The target is the P27 family phage terminase small subunit from Lactobacillaceae.

Target sequence: MGVLNQKKMREELLSKINSDSQIEIEKVERYCLLVKHFAAIERKVGNNNLVVVKNGSQEYWKVNPGISEMNKINAQLINLGKDMGLSAPPGSIQGDDYGAGDLV

Starting minibinder sequence: GALRRLNRELERIIEEGEPDSAERIERILRELEREGERIERALERAREEIRRRGDVNRIVLLFEYYYILTTIKHIAAKAQAALLNIERRQ

Predicted starting complex, target first:
């Protein structure tokens, strides 16, 4: 997540909400914390999407649990962004050139 | 959408355990890899625009792309694990 400056992100998010509302301010703080957590998990997983489990002389492969944690955080960020009114015209994935809307 | 469909198909293949499972899983994995490359390009463009402009709406879009990419990686990791586990049983 190397391009997201926490201070700048918070300032820009605060500029988009009702900053007289403590509830809205705390949503921004939670958003920023979740972004920080996502970045930490992403760094811990690195390129290791699989882990090996050894059971005696046998090895088997399973998904790195960090991937499911990242996905949960991403879902929370999307829902919180919508709750703050930040879902995202222009550049909505439904209308983008990459066809991302068809995937979901 | 297509990711949910691919995930359900993958889970059925793993559960069934038919002799052609590896070939079918490999086809799903190639499709996921192609889609992942496409989403990685979208994500890189969004990051570059944020770096240049600081547009907060692009931050929200960035995490929508991250959600899709992480979902692709999750399904692909399941597929890869299944292939490796099949190979060990050979």
């Amino acid at each position: 997540m190397g391009v997201l400056n926490q201070k700048k992100m918070r300032e820009e998010l605060l500029s988009k909400i009702n900053s007289d509302s403590q509830i809205e301010i705390e949503k921004v703080e939670r958003y920023c914390l979740l972004v920080k957590h996502f970045a930490a998990i992403e760094r811990k997983v690195g390129n290791n999407n699989l882990v090996v489990v050894k059971n005696g002389s046998q090895e088997y492969w399973k998904v790195n649990p960090g991937i499911s944690e990242m996905n949960k955080i991403n879902a929370q960020l999307i829902n919180l962004g919508k709750d703050m009114g930040l879902s995202a015209p222009p550049g909505s994935i439904q209308g983008d050139d990459y066809g991302a809307g068809d995937l979901v | 959408g297509a990711l949910r469909r691919l995930n359900r198909e993958l889970e059925r293949i793993i559960e069934e355990g038919e002799p052609d499972s590896a070939e079918r899983i490999e086809r799903i994995l190639r499709e996921l890899e192609r889609e992942g490359e496409r989403i990685e390009r979208a994500l890189e463009r969004a990051r570059e625009e944020i770096r240049r402009r600081g547009d907060v709406n692009r931050i929200v879009l960035l995490f929508e792309y991250y959600y899709i990419l992480t979902t692709i990686k999750h399904i692909a990791a399941k597929a890869q694990a299944a292939l490796l586990n099949i190979e060990r049983r050979q």

All structures, and all judgments of whether binding rises, falls or holds, are computed rather than measured.

## Round 1: positions 2, 55, 68 and 84

The binder mutations are A to L at position 2, D to I at 55, I to P at 68 and L to K at 84. On the target, A2 makes backbone hydrogen bonds with D102 and L103, D55 grazes E12, I68 contacts I93, A100, L103 and V104, and L84 meets W61.

The predicted change in binding is an increase, and this variant becomes the running best. I55 rests on target M9 and E12, P68 meets Y98, and K84 adds L50, while L2 loses steady contact. A hydrophobe plausibly suits target M9 and acidic E12 better than aspartate does, though no mutation is isolated.

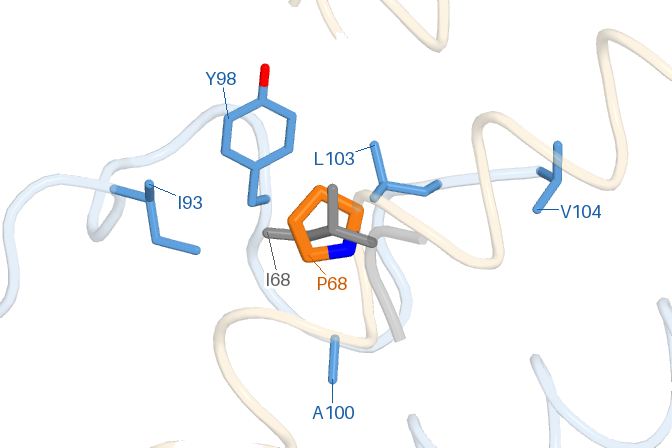
I to P at position 68, with the old side chain gray, the new one orange, and target I93, Y98, A100, L103 and V104 blue. Throughout, dashed lines are the polar contacts of just the one model drawn; only those that persist from model to model count as bonds in the text.

## Round 2: positions 63, 65 and 71

This round changes F to A at position 63, Y to I at 65 and T to V at 71. F63 sits among target M1, V35, F38, N74 and L77, Y65 touches target I93, and T71 hydrogen-bonds to target N71.

Incorporating these mutations is predicted to reduce affinity, so they are dropped. All three replacements make only glancing contact. Alanine probably leaves a hydrophobic pocket unfilled, and valine lacks threonine's hydroxyl.

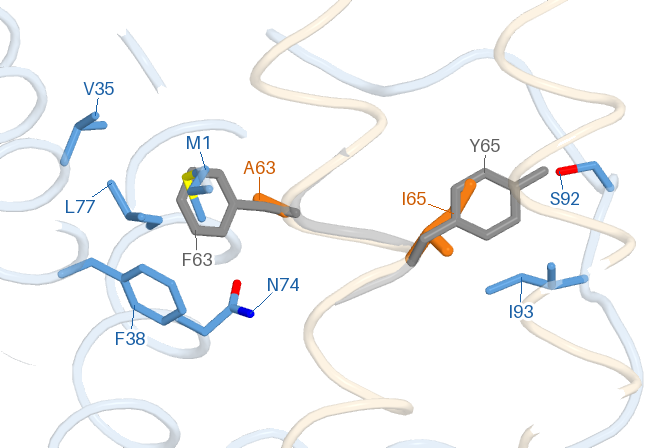
F to A at position 63 and Y to I at 65, with target M1, V35, F38, L77 and I93.

## Round 3: positions 18, 57 and 84

The mutations are E to D at position 18, N to Q at 57 and K to L at 84. Loop residue E18 has no stable partner, N57 brushes target K16, and K84 lies against target L50 and W61.

The computed effect on binding is neutral, and the running best stands. Q57 hydrogen-bonds to the backbone of target S87, while L84 keeps W61 but gives up L50. These small changes may cancel or simply matter little.

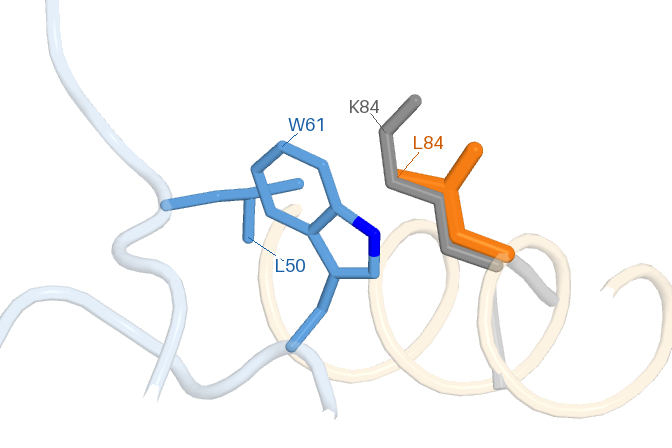
K to L at position 84, with target L50 and W61.

## Round 4: positions 3, 35, 39 and 77

Here the changes are L to M at position 3, E to D at 35, I to V at 39 and A to L at 77. The first three contact target Y98, E35 through a hydrogen bond, and A77 touches target V63.

Following these mutations, predicted binding is reduced, and none is kept. D35 loses the hydrogen bond and V39 loses contact with target I93, although binder L77 adds target N49, L50 and I67. Shortening the two helix 2 side chains may cost more than the leucine returns.

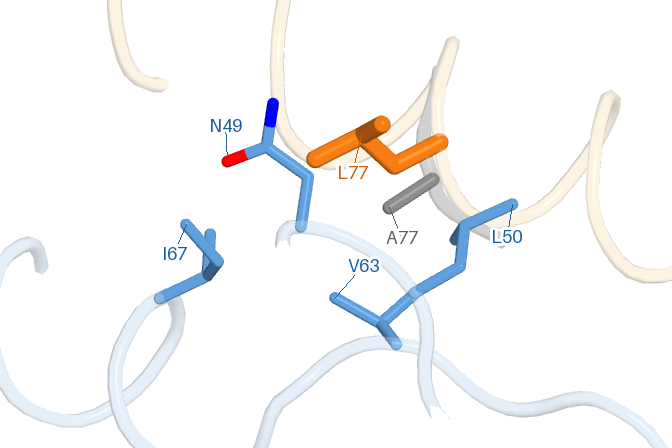
A to L at position 77, with target N49, L50, V63 and I67.

## Round 5: positions 74, 78, 80 and 85

Helix 3 receives H to W at position 74, K to N at 78, Q to V at 80 and N to E at 85. On the target, H74 touches V63, I67 and S68, K78 touches V63, and Q80 grazes L50. N85 lies on target Y60 and W61 and hydrogen-bonds to the latter's backbone.

The predicted advantage goes to the running best by a wide margin. The binder shifts, bringing W74 and N78 to target N49 and leaving V80 and E85 without stable partners. Tryptophan's bulk and the loss of the amide at 85 are both plausible causes.

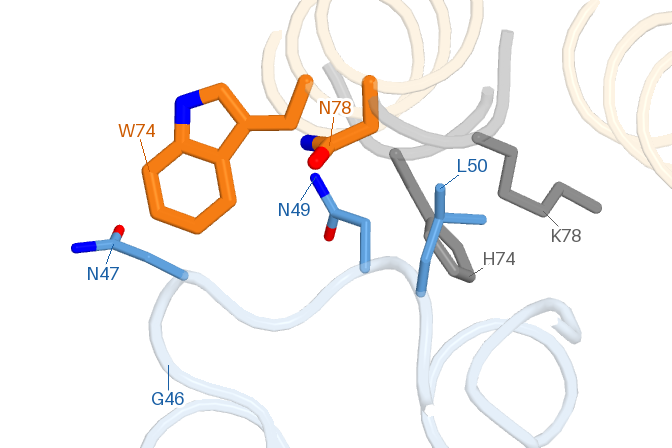
H to W at position 74 and K to N at 78, with the old binder overlaid on the new pose beside target G46, N47, N49 and L50.

## Round 6: positions 60, 65 and 73

The mutations are V to L at position 60, Y to F at 65 and K to T at 73. V60 contacts target L86 and A88, Y65 target I93, and K73 target N49 and I67.

The prediction shows essentially no change in binding, and the variant is set aside. L60, F65 and T73 retain target L86, I93 and I67, respectively, which suggests that the hydroxyl at 65 and the charge at 73 are dispensable.

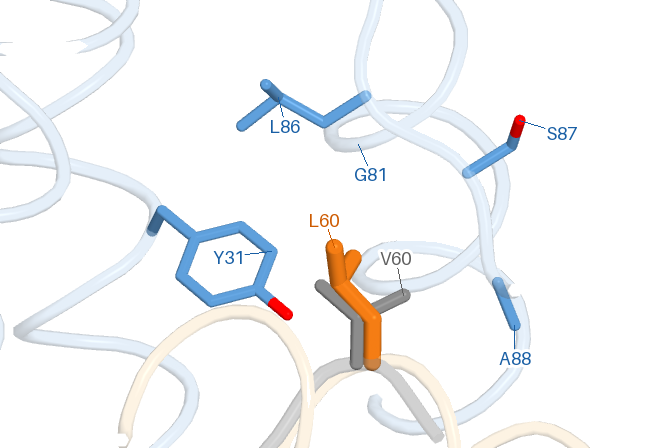
V to L at position 60, with target Y31, L86, S87 and A88.

## Round 7: positions 55, 67 and 70

This round changes I to V at position 55, Y to T at 67 and T to Y at 70. I55 touches target M9 and E12, Y67 spans the target's helix around N74 and its C-terminal tail, and T70 contacts target F38 and N71.

Incorporating the set is expected to lower affinity, so it is discarded. Y70 gains a hydrogen bond to target E42, but V55 disengages and T67 scarcely reaches the target. The lost packing probably outweighs the new bond.

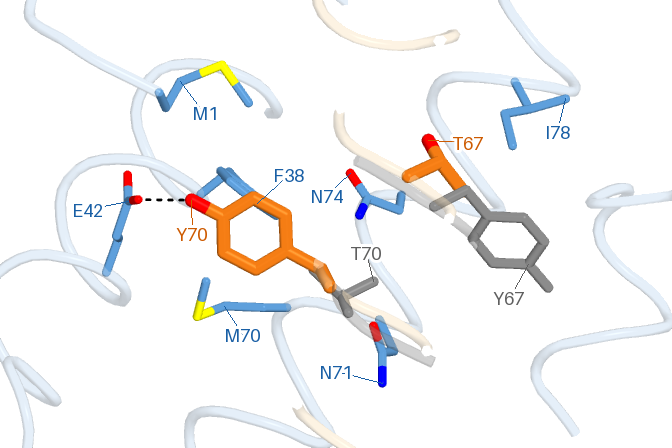
Y to T at position 67 and T to Y at 70, with target F38, E42, M70, N74 and I78.

## Round 8: positions 60, 66 and 74

The changes are V to L at position 60, Y to K at 66 and H to L at 74. V60 touches target L86 and A88, Y66 target M1 and F38, and H74 target V63, I67 and S68.

Judged against the running best, the modelled effect on binding is neutral, and nothing carries forward. L60 and K66 keep their predecessors' partners, and K66 adds a salt bridge to target E42. L74 retains only target I67, and small packing losses may offset the bridge.

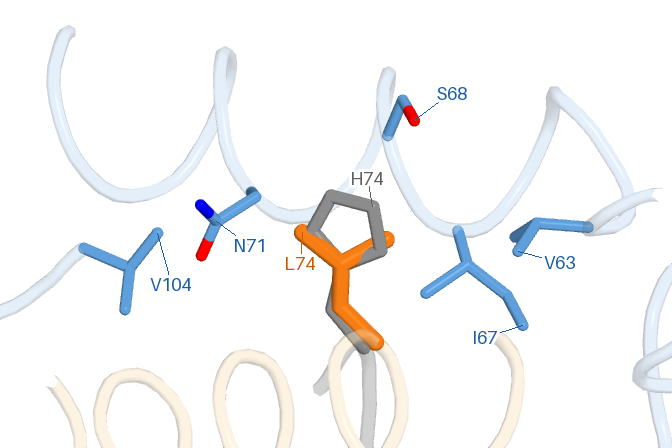
H to L at position 74, with target V63, I67 and S68.

## Round 9: positions 57, 59 and 85

The mutations are N to H at position 57, I to D at 59 and N to Q at 85. N57 grazes target K16, I59 nestles against target L4, M9 and Y31, and N85 holds the target strand at Y60 and W61.

After these changes, predicted binding is sharply reduced, and they are dropped. H57 hydrogen-bonds to target E12, but D59 keeps only target L4 and Q85 loses the bond to the strand. A charge likely suits the hydrophobic patch poorly, and the longer amide may not fit the strand.

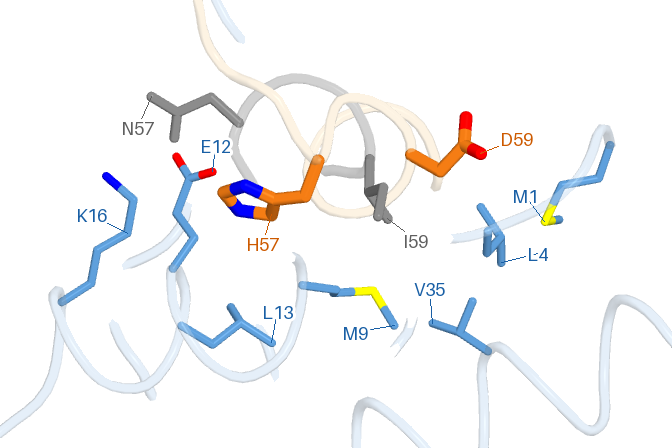
I to D at position 59 and N to H at 57, with target L4, M9, E12 and K16.

## Round 10: positions 65, 71 and 84

This variant carries Y to Q at position 65, T to S at 71 and K to R at 84. On the target, Y65 touches I93, T71 bonds to N71 and contacts L103 and V104, and K84 meets L50 and W61.

In predicted binding, the running best has the advantage and stays. Q65 gains a hydrogen bond to the backbone of target I93, R84 keeps both partners, and S71 makes only faint contacts. Losing the ring at 65 or the hold at 71 could be responsible.

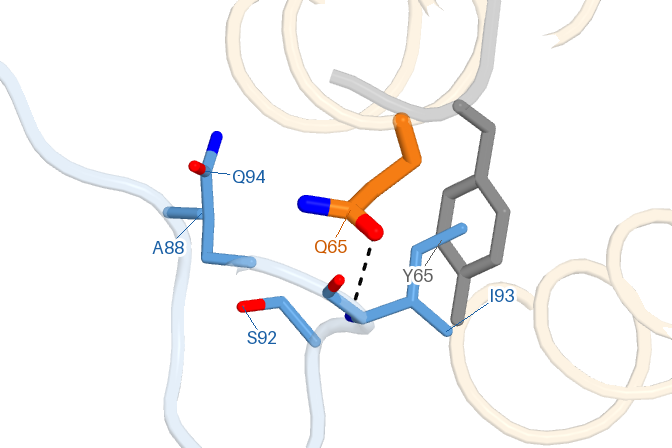
Y to Q at position 65, with target A88, S92, I93 and Q94.

## Round 11: positions 38, 63 and 67

The mutations are R to E at position 38, F to W at 63 and Y to L at 67. R38 brushes target Y98, F63 occupies the pocket by target V35 and F38, and Y67 links the target's N74 helix and tail.

The computed change in binding is a decrease, so none is retained. E38 has no steady contact, W63 keeps the pocket and hydrogen-bonds to target Y31, and L67 holds only target N74 and I78. Leucine may fall short because it gives up tail contacts without adding polar ones.

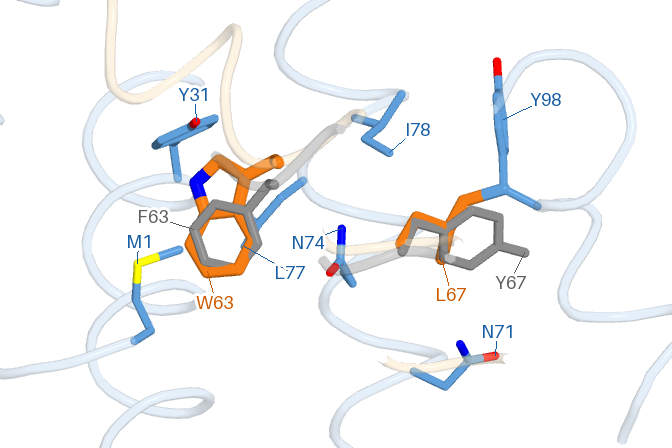
Y to L at position 67 and F to W at 63, with target Y31, N74, L77, I78 and Y98.

## Round 12: positions 55, 65, 68 and 85

This round changes I to K at position 55, Y to E at 65, P to E at 68 and N to I at 85. On the target, I55 touches M9 and E12, Y65 touches I93, P68 touches Y98, and N85 holds Y60 and W61.

Incorporating these is predicted to reduce affinity greatly, and they are discarded. The binder moves, and all four new residues make little or no contact. Three charges replace packing side chains, and isoleucine cannot make asparagine's hydrogen bond, so several causes may combine.

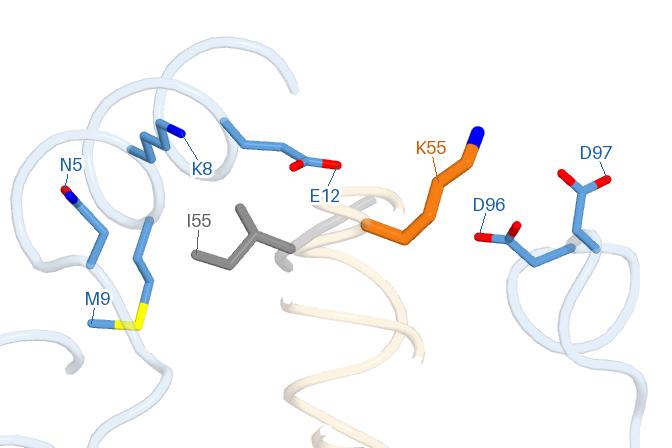
I to K at position 55, with target N5, K8, M9 and E12.

## Round 13: positions 1, 3, 42 and 65

The mutations are G to K at position 1, L to R at 3, A to N at 42 and Y to I at 65. G1 grazes target D97, and A42 target S92 and I93. L3 rests on target Y98 and L103, and Y65 on target I93.

The expected effect on binding is a reduction, leaving the running best in place. R3 trades its packing for a salt bridge to target D102, K1 and N42 lack stable partners, and I65 still touches I93. An exposed charge pair may be a poor substitute for hydrophobic contact.

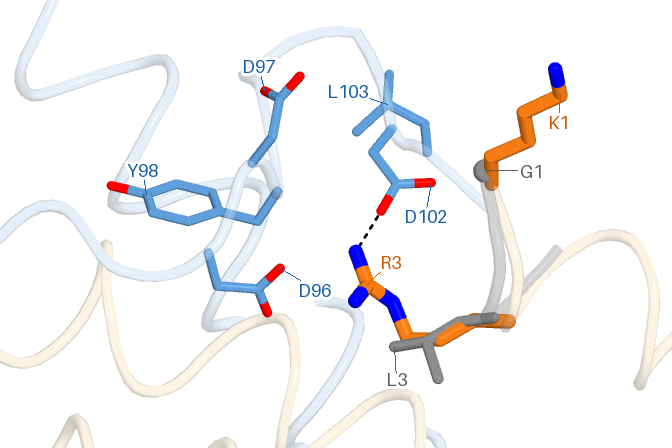
L to R at position 3 and G to K at 1, with target D97, Y98, D102 and L103.

## Round 14: positions 66, 70 and 74

The changes are Y to K at position 66, T to V at 70 and H to L at 74. On the target, Y66 touches M1 and F38, T70 touches F38 and hydrogen-bonds to N71, and H74 meets V63, I67 and S68.

Following these mutations, predicted binding is enhanced, and the variant becomes the running best. K66 forms a salt bridge with target E42, V70 sits against target F38, M70 and N71, and L74 touches target I67. Round 8 shared K66 and L74 and only tied, which points to valine suiting this largely hydrophobic spot. That round also carried L60, however, so the comparison is imperfect.

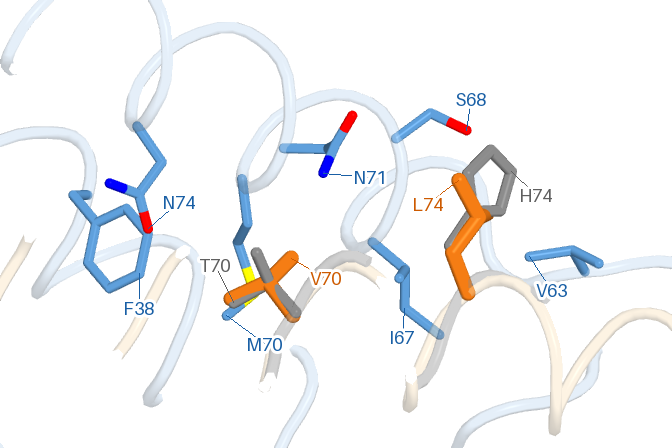
T to V at position 70 and H to L at 74, with target F38, I67, M70 and N71.

## Round 15: positions 39, 67 and 81

The mutations are I to Y at position 39, Y to Q at 67 and A to E at 81. I39 touches target Y98, Y67 spans the target's N74 helix and tail, and A81 meets target W61 and K62.

Against the running best, predicted binding is a tie, and the variant is not adopted. Y39 disengages and Q67 loses the tail, but Q67 hydrogen-bonds to target N71 and the A75 backbone, and E81 to the backbone of target V63. These polar contacts may compensate for the lost packing.

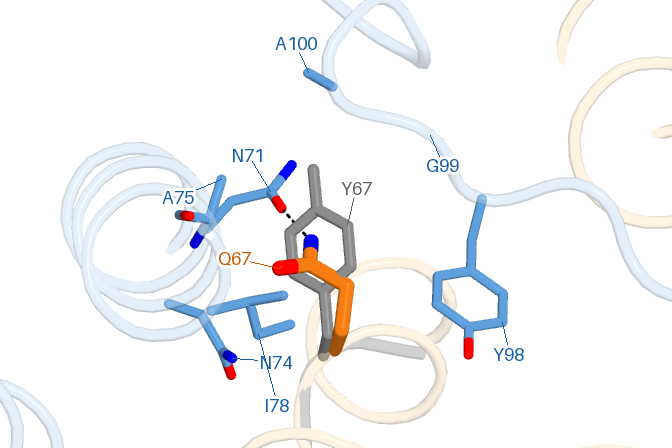
Y to Q at position 67, with target N71, N74, A75, I78 and A100.

## Round 16: positions 2, 71, 84 and 88

This round changes L to Y at position 2, T to S at 71, K to E at 84 and R to P at 88. On the target, L2 grazes D97, T71 contacts N71 and L103, K84 meets L50 and W61, and R88 pairs with E59.

No appreciable change in binding is predicted, and the running best stays. Y2 remains marginal, and this time S71 preserves the hydrogen bond to target N71. E84 keeps only target W61 and P88 loses the salt bridge, suggesting that these terminal charges contribute little.

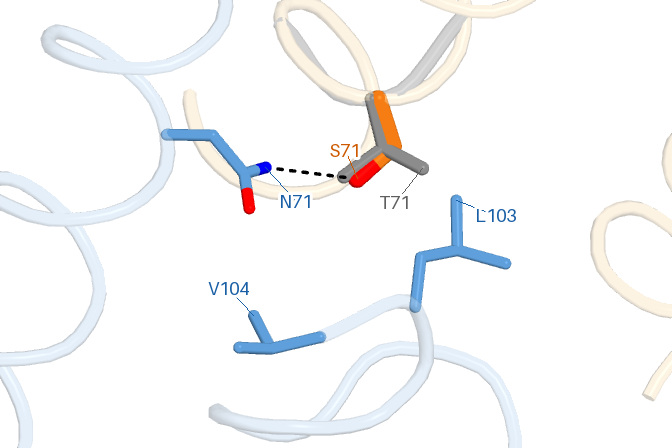
T to S at position 71, with target N71, L103 and V104.

## Round 17: positions 66, 71 and 74

The mutations are K to R at position 66, T to I at 71 and L to T at 74. K66 lies along target M1 and F38 and pairs with E42, T71 hydrogen-bonds to target N71, and L74 touches target I67.

Incorporating them is expected to weaken affinity severely, so they are dropped. R66 keeps the salt bridge but loses the packing, I71 touches target L103 without the hydrogen bond, and T74 still meets I67. The charge pair alone appears insufficient to sustain this region.

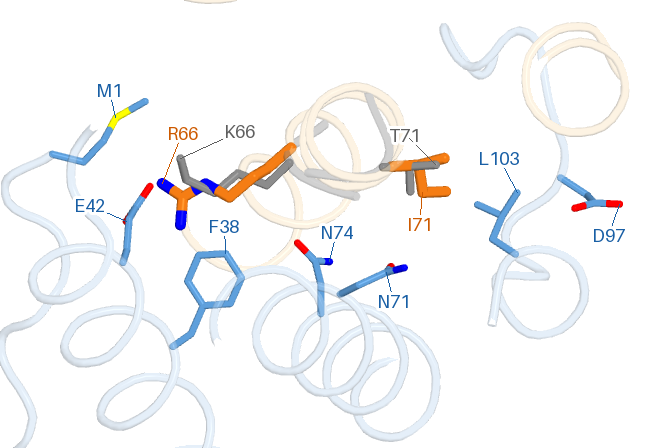
K to R at position 66 and T to I at 71, with target M1, F38, E42, N71 and L103.

## Round 18: positions 55, 66 and 70

Three starting residues return: I to D at position 55, K to Y at 66 and V to T at 70. I55 contacts target M9 and E12, K66 target M1, F38 and E42, and V70 target F38, M70 and N71.

The modelled effect on binding is a reduction, and the running best stands. D55 disengages, Y66 keeps only target M1, and T70 exchanges some packing for hydrogen bonds to target N71 and N74. This supports the earlier substitutions as a group without separating them.

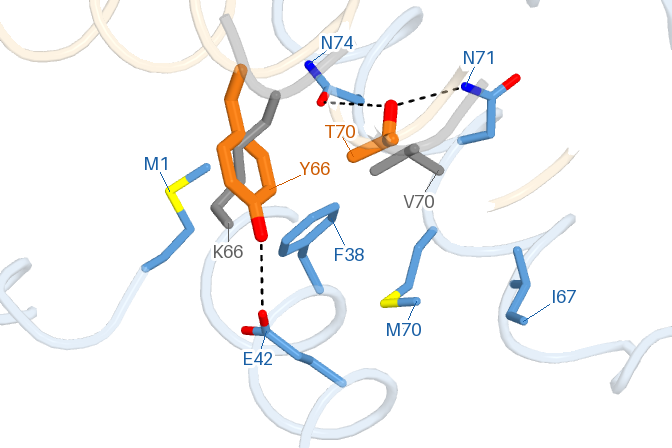
V to T at position 70 and K to Y at 66, with target M1, F38, E42, M70, N71 and N74.

## Round 19: positions 1, 57 and 59

The mutations are G to K at position 1, N to M at 57 and I to W at 59. The G1 backbone hydrogen-bonds to target D97, N57 brushes target E12 and S87, and I59 contacts target L4, M9 and Y31.

After these changes, predicted binding is reduced, and none is kept. K1 and M57 make only slight contact, while W59 meets target M1, M9 and V35. Neighboring I55 and V56 lose contacts, suggesting that the large ring unsettles the start of helix 3.

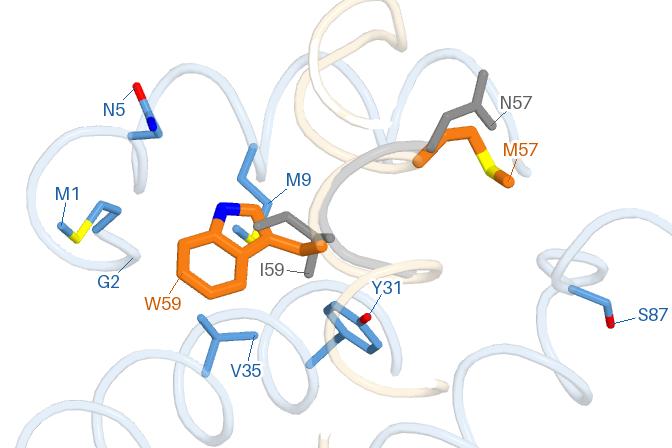
I to W at position 59 and N to M at 57, with target M1, M9, Y31, V35 and S87.

## What the predictions favor

The best design overall comes from round 14 and is predicted to bind far better than the starting one. It carries L2, I55, P68 and K84 from round 1, together with K66, V70 and L74.

Final sequence: GLLRRLNRELERIIEEGEPDSAERIERILRELEREGERIERALERAREEIRRRGIVNRIVLLFEYKYPLVTIKLIAAKAQAALKNIERRQ

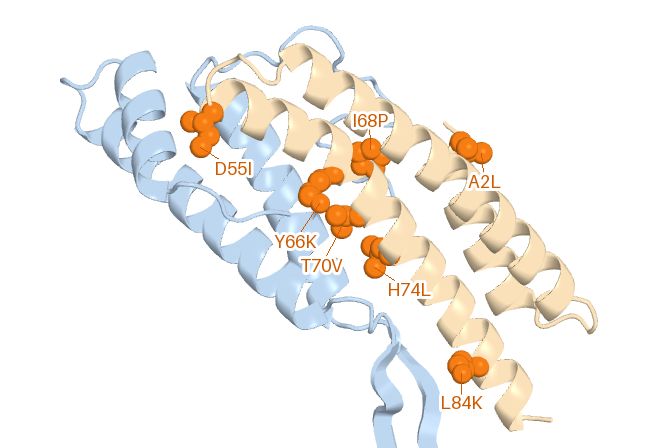
The whole final complex, with the target pale blue, the binder pale orange and side chains that differ from the start as orange spheres.

Binder helix 3 carries most of the interface. Because mutations always came in groups, each preference is an inference. The predictions favor medium-sized hydrophobes at 55 and 59 against target M9, phenylalanine at 63 in the pocket by target V35 and F38, and an aromatic ring at 65 on target I93. Lysine at 66 offers both packing and a salt bridge to target E42, with valine at 70 beside target F38 and M70.

At 67, the models accept either tyrosine reaching the target's tail or glutamine bonding to its helix. They favor a small hydroxyl side chain at 71 for target N71 and asparagine at 85 for the backbone of target W61. Every variant replacing that asparagine fares far worse. Positions 60, 73, 84 and 88 look more tolerant.

The predictions disfavor charges at 3, 55, 59 and 65, alanine at 63, tryptophan at 59 or 74, and purely hydrophobic side chains at 71. A new hydrogen bond or salt bridge looks most useful when the surrounding packing survives.